Q: What is the target, and where is its site?

A: It is a MaoC family dehydratase N-terminal domain-containing protein from Sphaerotilaceae, possibly just one domain of it. The site spans strands and neighboring helices and loops. All structures and outcomes here are computed, and none is measured.

Q: The target sequence is: MTTSRDVHIGHSWPPFEVLIERGPAVAFARGLDETDPVYLDESAAKAAGLRGIAVLPTFPTAISIDRVDLIHDMLQRLQIDPARILHASQRFVHHRPMCVGDRLTGTKRIANITDRKNGALTFIDTVVEYRDLEGRPVCEDHCSLVARNT

The starting design, an 86-residue minibinder, is: MEEVERVKVGDVTVELRRFRDDDDDLLSITVSFKDPDGIEVSAQVIFPLDDPNMPTNEQIFVFLLRRLDLKNAEEVREAVKELLRK

Here is the predicted structure of the unmutated complex.
């Protein structure tokens, strides 16, 4: 199945709200064997001068896992079999710290679609931008997936 | 002016980059490799150098290594530790 690349570039999903909750943030840190109390305990984080428990810089991937519906919707729109998808890259750009208790607005869009190897491979680049309630950038989650068309 | 340090572990490249963008001093850590078809597979984290929430080397690379599903993940982890030690 061949996917047309250009009709879907720029597609965006409605904004979504994210509350950085303690449970998921601490579970993510514990799953990575984190022992620094600023990632695990509110009192320790506040004693260190933070407004709440800090999240690890790769934590936005846990937010993306909660929104797997957006990935499935994207693949359906592109007429891509999920079994043919390979992750090529993930890039997180942090502008401001994330802490438990933060409320953010996330927006996802298809940033680019590129065919390579005479159409044997299709790269799908997406961006999720997280902003605080004042509209200030907090984090960008850039993802590139590769679909095999053969 | 940016500083770039690279090391290879088998086919995997680990790059640590310190650079300035506008008035921000940034740190970038990238783990990448090319598969047999020439596709670059990578994971990267970029954040301010003065971020008080800067993770330890291990936390960055456990996530990056799991994302890339590397067979030599432990060797890559050790290489990253050496890079960050300077």
């Amino acid at each position: 199945m061949t996917t047309s690349r250009d009709v879907h570039i720029g597609h965006s999903w409605p904004p979504f709200e994210v509350l950085i909750e303690r449970g998921p943030a601490v579970a993510f840190a514990r799953g990575l064997d984190e022992t620094d109390p600023v990632y695990l305990d509110e009192s320790a984080a506040k004693a260190a001068g933070l407004r709440g428990i800090a999240v690890l810089p790769t934590f936005p991937t846990a937010i993306s896992i909660d929104r797997v519906d957006l990935i499935h919707d994207m693949l359906q729109r592109l007429q891509i079999d999920p079994a043919r998808i390979l992750h090529a890259s993930q890039r997180f750009v942090h502008h401001r710290p994330m802490c438990v208790g933060d409320r953010l607005t996330g927006t996802k869009r298809i940033a680019n679609i590129t065919d390579r190897k005479n159409g044997a491979l299709t790269f799908i680049d997406t961006v999720v931008e997280y902003r605080d309630l004042e509209g200030r950038p907090v984090c960008e989650d850039h993802c590139s997936l590769v679909a095999r068309n053969t | 002016m940016e500083e770039v340090e690279r090391v290879k572990v088998g086919d995997v490249t680990v790059e640590l980059r310190r650079f300035r963008d506008d008035d921000d001093d940034l740190l970038s850590i990238t783990v990448s490799f090319k598969d047999p078809d020439g596709i670059e597979v990578s994971a990267q984290v970029i954040f301010p150098l003065d971020d008080p929430n800067m993770p330890t080397n291990e936390q960055i690379f456990v996530f990056l290594l799991r994302r890339l599903d590397l067979k030599n993940a432990e060797e890559v982890r050790e290489a990253v530790k050496e890079l960050l030690r300077k």

Each step swaps binder residues in the incumbent, the best design so far. Before I order p.Val41Tyr, p.Gln44Tyr and p.Phe63Tyr, do they hurt binding?

A: On the binder's fourth strand, Val41 grazes target His87 and Ala88, and Gln44 pairs with the backbone of target Gln90 and Phe92. Phe63, in its first helix, rests on target Thr58, Thr61 and Phe92. Yes, predicted binding suffers. No reliable pose emerges, so crowding by the tyrosines is only a guess.

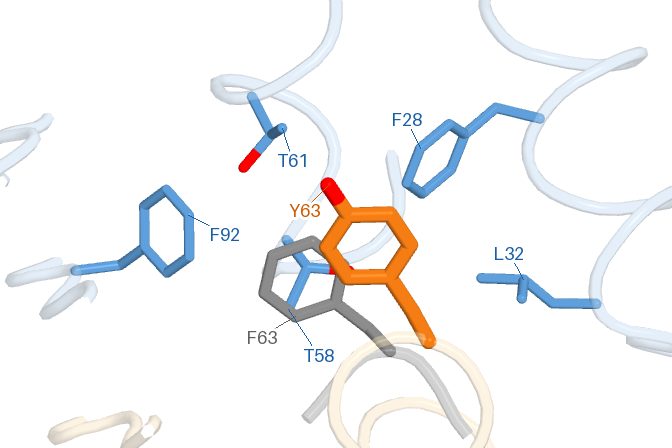
p.Phe63Tyr near target Thr58, Thr61 and Phe92, with the old side chain gray, the new orange and target residues blue. Here and below, any dashes link polar atoms that lie close in one sampled model; some don't hold up in repeat predictions, and the text doesn't count them.

Q: Do p.Gln44Ser, p.Ile46Val and p.Arg77Leu do anything to binding?

A: Strand residues Gln44 and Ile46 both lean on target Arg91; Arg77, in the second helix, has no steady partner. Yes, they strengthen predicted binding and are kept. Backbone pairing survives, and Val46 meets target Val93. Smaller side chains may let the strands settle together.

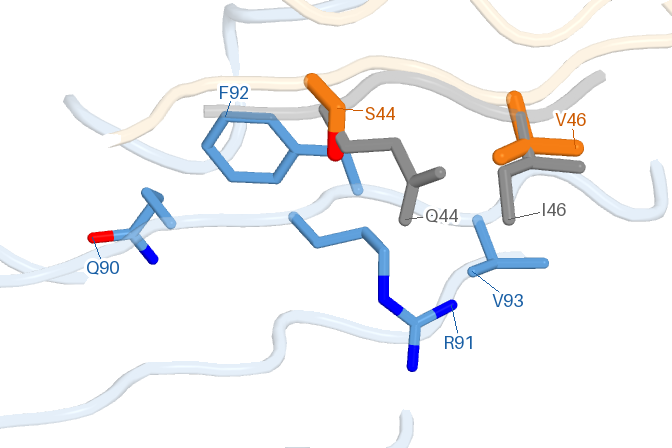
p.Ile46Val and p.Gln44Ser beside target Gln90, Arg91, Phe92 and Val93.

Q: Can I order p.Val46Pro and p.Gln59Met without losing binding?

A: Val46 hydrogen-bonds through its backbone to target Phe92 and His94; Gln59, in the first helix, touches target Glu34. No, predicted binding drops sharply, with no dependable pose. Proline lacks the backbone NH used in strand pairing, making it the likelier cause.

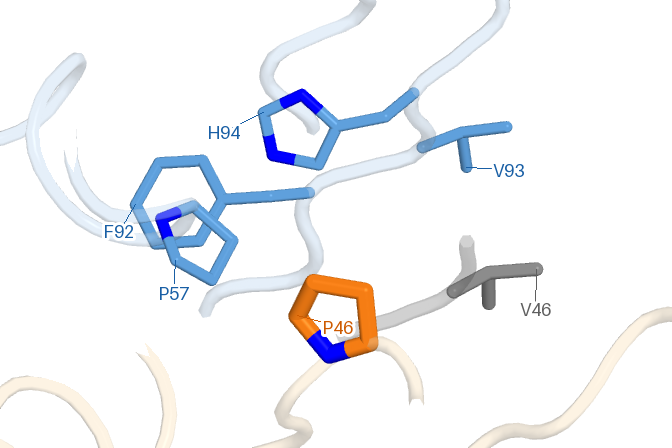
p.Val46Pro, overlaid on the earlier pose, near target Phe92, Val93 and His94.

Q: If we introduce p.Phe47Leu and p.Asn53Arg, should the binder improve?

A: Strand residue Phe47 brushes target His94, and loop residue Asn53 lies against target Leu50 and Pro97. Yes, a large improvement is expected, and both stay. Leu47 nestles against target Pro57 and His94, Arg53 keeps the same partners, and binder Asn57 gains a hydrogen bond to target Glu34. Leucine may fit better, but neither swap is isolated.

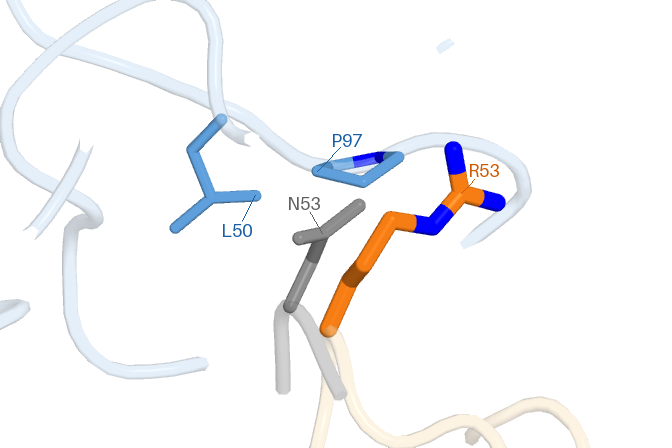
p.Asn53Arg beside target Leu50 and Pro97.

Q: Is p.Val41Lys with p.Ser42Thr and p.Ile60Asp an improvement or a regression?

A: Val41 skims target Ala88, Ser42 pairs with the backbone of target Ala88 and Gln90, and Ile60, in the first helix, touches target Pro57. A predicted improvement, and the new incumbent. Lys41 rests on Ala88, Thr42 preserves the pairing, and Asp60 hydrogen-bonds to target Thr58's side chain and backbone. A carboxylate plausibly suits those polar groups.

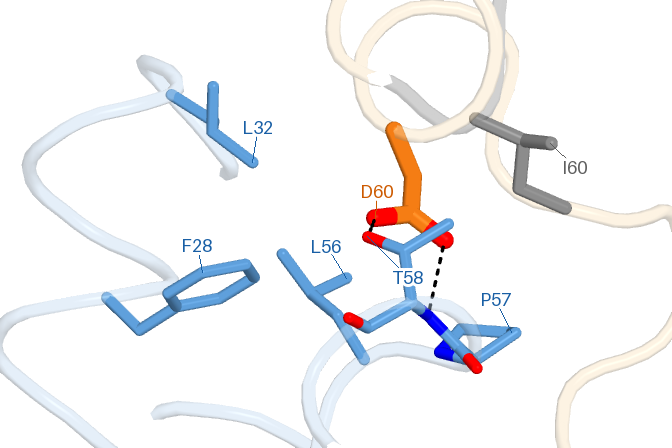
p.Ile60Asp near target Leu56, Pro57 and Thr58.

Q: Before I order p.Asp37Glu and p.Val45Leu, do they hurt?

A: Loop residue Asp37 forms a salt bridge with target Arg148; strand residue Val45 lightly meets target Pro57, Thr58, Phe92 and His94. No, they are predicted to be neutral, and are left behind. Glu37 keeps the bridge, and Leu45's closer fit against Pro57 and Phe92 brings no evident gain.

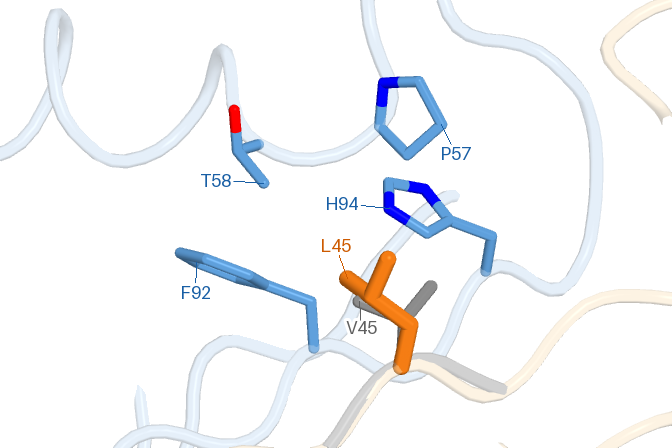
p.Val45Leu among target Pro57, Thr58, Phe92 and His94.

Q: Do p.Lys41Met, p.Val45Ile and p.Phe63Lys affect binding at all?

A: Lys41 touches target Ala88, Val45 makes only glancing contacts, and Phe63 sits against target Phe28, Leu32 and Thr61. Yes, they greatly weaken predicted binding. Met41 adds target Leu86 and Ile45 meets target Pro57, but Lys63 retains only Leu32, and nearby helix contacts vanish. A charge probably suits this hydrophobic patch poorly.

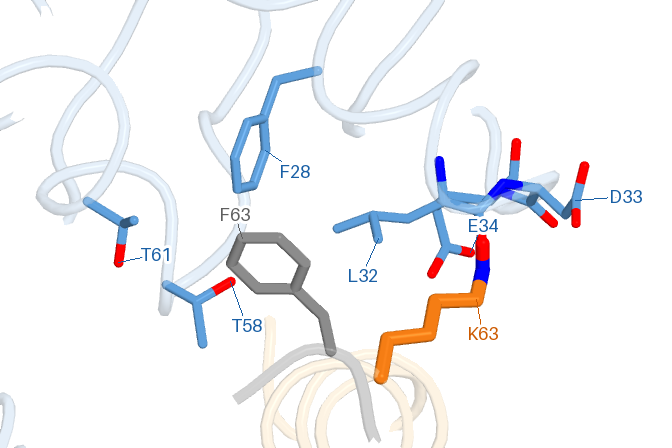
p.Phe63Lys near target Phe28, Leu32 and Thr61.

Q: Can I order p.Leu68Ser without worry?

A: Leu68, in the first helix, lies against target His87. No, predicted binding drops. Serine finds no steady partner, and binder Lys41, Ser44 and Leu64 also lose contacts. Leucine's nonpolar bulk seems to brace helix and strand against the target.

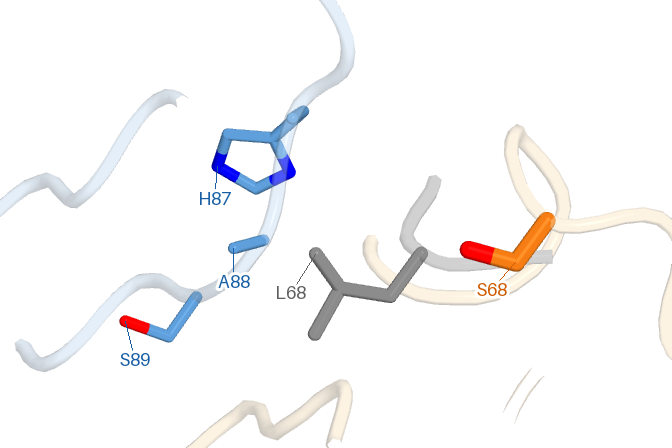
p.Leu68Ser beside target His87, Ala88 and Ser89.

Q: Should we expect improvement from p.Val46Phe, p.Asp51Tyr and p.Gln59Leu?

A: Val46 touches target Val93, loop residue Asp51 grazes target Pro97, and Gln59 grazes target Leu32. No, expect a steep decline. Phe46 keeps the pairing, Leu59 remains peripheral, and Tyr51 spreads over target Pro57, His94 and Pro97. Binder Arg53 trades target Ala54, Val55 and Pro97 for a salt bridge with target Asp36, so displacing it may be the cost.

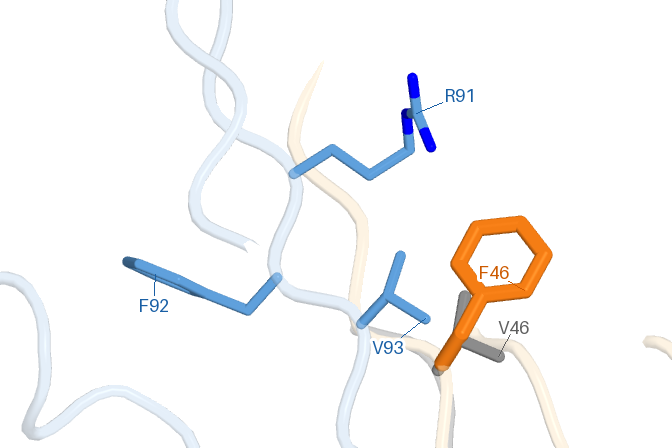
p.Val46Phe beside target Arg91, Phe92 and Val93.

Q: Is p.Glu58His an improvement or a regression?

A: Binder Glu58, in the first helix, has no lasting target contact. A predicted improvement, so it stays. Histidine has none either, but binder Asp60 gains a backbone hydrogen bond to target Thr58. The effect looks indirect, perhaps from removing negative charge near target Glu34.

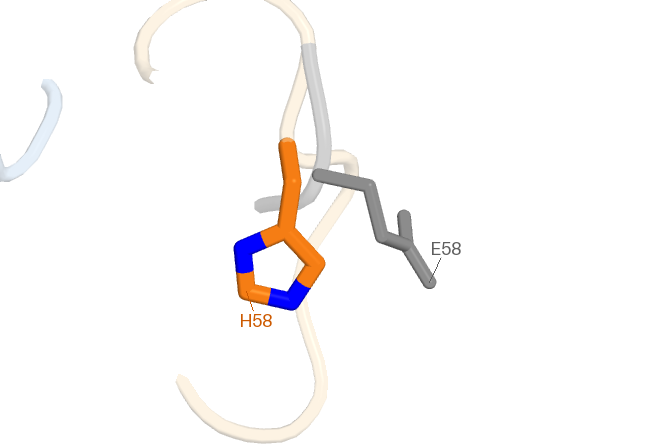
p.Glu58His, with no target residue close enough to draw.

Q: Before I order p.Thr13Ser and p.Arg85Lys, do they hurt?

A: Neither Thr13, on the second strand, nor Arg85, in the second helix, engages the target. No, the prediction is essentially neutral, and the incumbent stands. Both replacements are conservative and likewise make no steady contact.

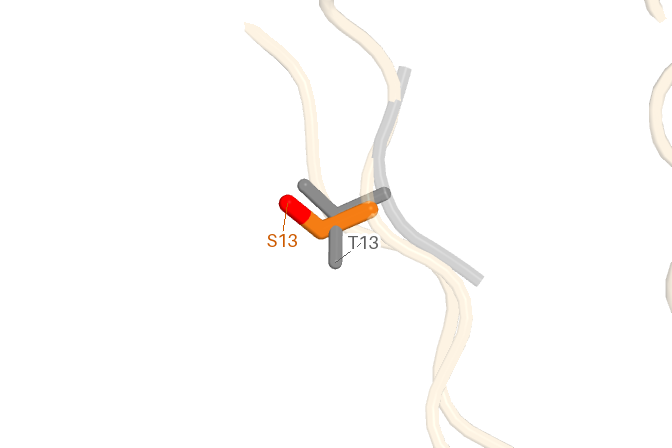
p.Thr13Ser, with no target residue close enough to draw.

Q: Do p.Val45Ile, p.Asn57Leu and p.Phe61Met do anything?

A: Val45 skims target Pro57 and Phe92. In the first helix, Asn57 hydrogen-bonds to target Glu34 and Phe61 brushes target Thr58. Yes, they strengthen predicted binding and carry forward. Ile45 still only skims, Met61 loses contact, Leu57 meets target Pro57, and binder Thr56 gains target Glu34 and Tyr39. Covering the nonpolar proline may outweigh the lost hydrogen bond.

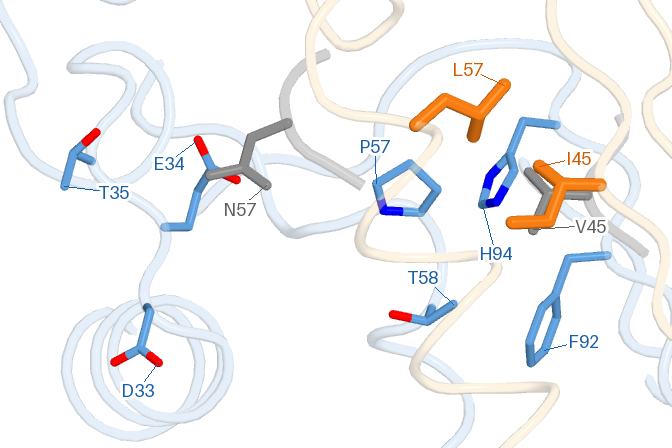
p.Val45Ile and p.Asn57Leu near target Glu34, Pro57, Thr58 and Phe92.

Q: Can I safely order p.Ala43Phe, p.Leu47Arg and p.Leu64Asp?

A: On the strand, Ala43 grazes target Gln90 and Leu47 touches target His94; helix residue Leu64 covers target Thr58 and Phe92. No, predicted binding falls heavily. Phe43 reaches Thr58, Gln90 and Phe92, while Arg47 and Asp64 hardly hold their partners. Charging two nonpolar contacts probably hurts, and Phe43 may crowd them.

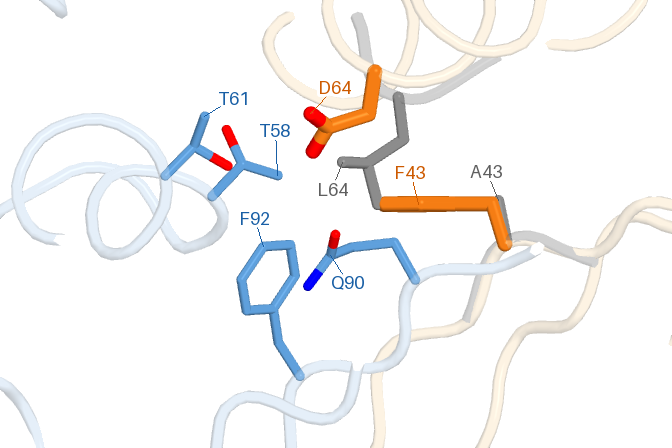
p.Leu64Asp and p.Ala43Phe near target Thr58, Thr61, Gln90 and Phe92.

Q: Should p.Leu26Trp, p.Lys34Glu and p.Ile39Leu improve the binder?

A: Leu26 and Lys34, on the third strand, have no steady partners; Ile39, on the fourth, touches target Val146. No, expect no meaningful change, so none is kept. Trp26 reaches target His95, Leu39 adds target Leu86 and Phe123, and binder Glu34 stays free. The extra contacts bring no apparent benefit.

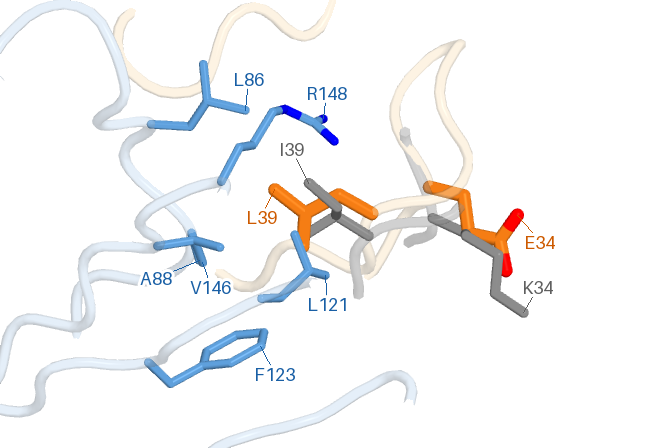
p.Ile39Leu and p.Lys34Glu, with target Leu86, Phe123 and Val146.

Q: Is p.Ile39Leu alone an improvement or a regression?

A: Ile39 again starts against target Val146. Neither; it is predicted to be on par, and the incumbent stands. Leucine adds target Phe123, but this hydrophobic patch seems to accept either isomer.

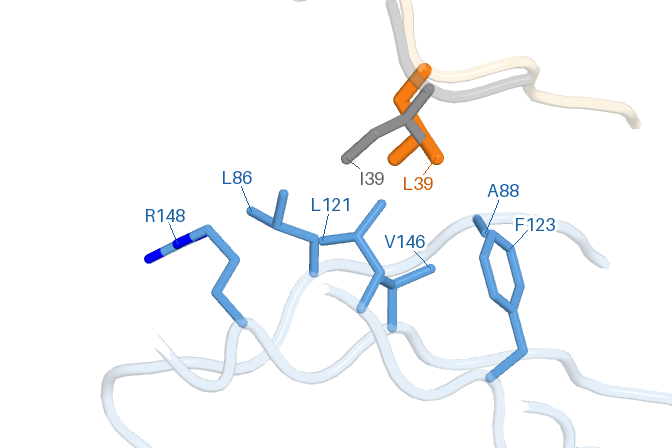
p.Ile39Leu near target Leu121, Phe123 and Val146.

Q: Before I order p.Leu26Trp, p.Pro36Glu and p.Ile39Leu, do they hurt?

A: Leu26 and loop residue Pro36 lack steady partners, while Ile39 has target Val146. No, they are predicted to be neutral, and are set aside. Trp26 meets target His95 and Leu39 adds target Phe123. Glu36 engages nothing, which may explain why its charge is tolerated.

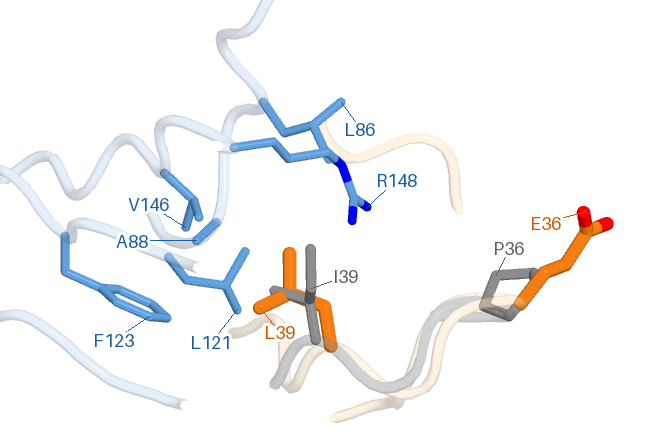
p.Ile39Leu and p.Pro36Glu, with target Phe123, Val146 and Arg148.

Q: Do p.Leu26Trp, p.Ile39Leu and p.Arg85Lys change anything?

A: Of the old residues, only Ile39 holds the target, at Val146. Not really; predicted binding is level, and the incumbent remains. Leu39 adds target Leu86 and Phe123, Lys85 stays free, and Trp26 misses target His95, suggesting that contact is marginal.

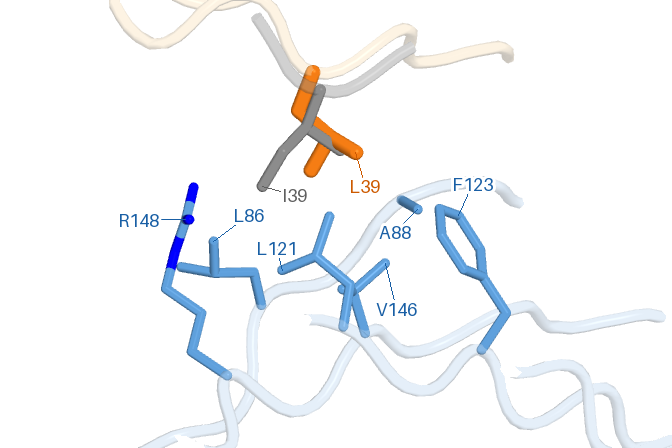
p.Ile39Leu near target Leu86, Phe123 and Val146.

Q: Can I order p.Ile39Lys, p.Val46Ala and p.Phe63Glu without losing binding?

A: Ile39 touches target Val146, Val46 touches target Val93, and Phe63 covers target Phe28, Leu32, Thr58 and Thr61. No, predicted binding plunges, and no trustworthy pose remains. Charges facing hydrophobic patches and alanine's weak strand preference could all contribute.

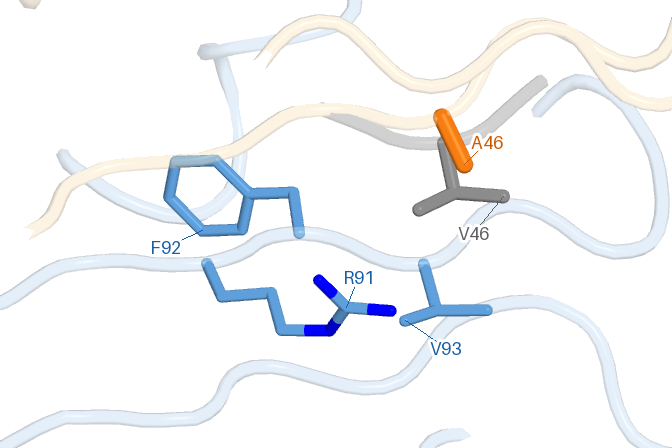
p.Val46Ala, overlaid on the earlier pose, near target Arg91, Phe92 and Val93.

Q: If we introduce p.Leu26Trp, p.Gln59Asn and p.Val62Ala, should the binder improve?

A: Gln59 grazes target Leu32; Leu26 and helix residue Val62 have no steady partners. Yes, improvement is expected, and all are kept. Trp26 touches target His95, Ala62 stays free, and Asn59 hydrogen-bonds to target Glu34. Since Trp26 features in neutral steps, that bond is a plausible cause, though Ala62 may contribute.

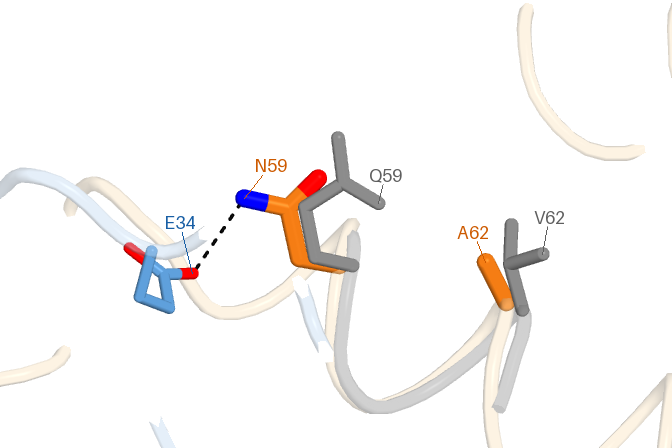
p.Gln59Asn and p.Val62Ala, with target Glu34.

Q: Which design is best overall?

A: That last incumbent, predicted with a confident interface to bind far better than the start: MEEVERVKVGDVTVELRRFRDDDDDWLSITVSFKDPDGIEKTASIVLPLDDPRMPTLHNDMAFLLRRLDLKNAEEVLEAVKELLRK

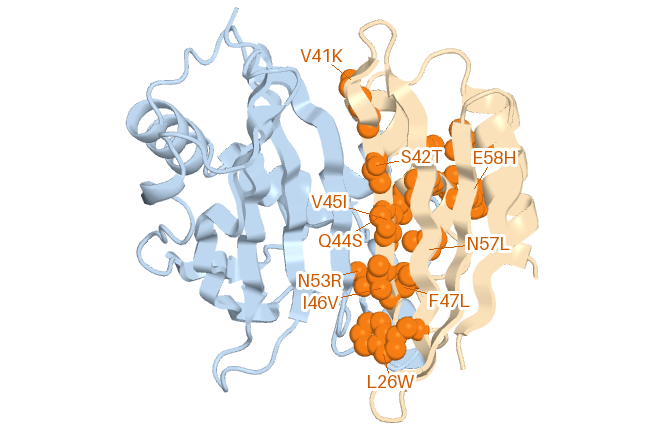
The final complex, target pale blue and binder pale orange, with side chains that differ from the start as orange spheres.

Q: What does this target want from a binder?

A: The predictions favor a strand whose positions 42, 44 and 46 pair with the target's backbone from Ala88 to His94, using modest side chains such as threonine, serine and valine. Alongside, they favor nonpolar residues: binder Phe63 against target Phe28 and Leu32, Leu64 against target Phe92, Leu68 against target His87, Leu57 against target Pro57, leucine at 47, and isoleucine or leucine at 39.

Polar groups do well with matching partners: an acid at binder 37 for target Arg148, Arg53 for target Val55's backbone, Asn59 for target Glu34, and Asp60 for target Thr58. Histidine beats glutamate at binder 58 without steady contact.

The predictions argue against shrinking Leu68 to serine and, less certainly because those swaps come in groups, against replacing Phe63, putting proline or bulky aromatics in the pairing strand, or placing charges at 39, 47 or 64.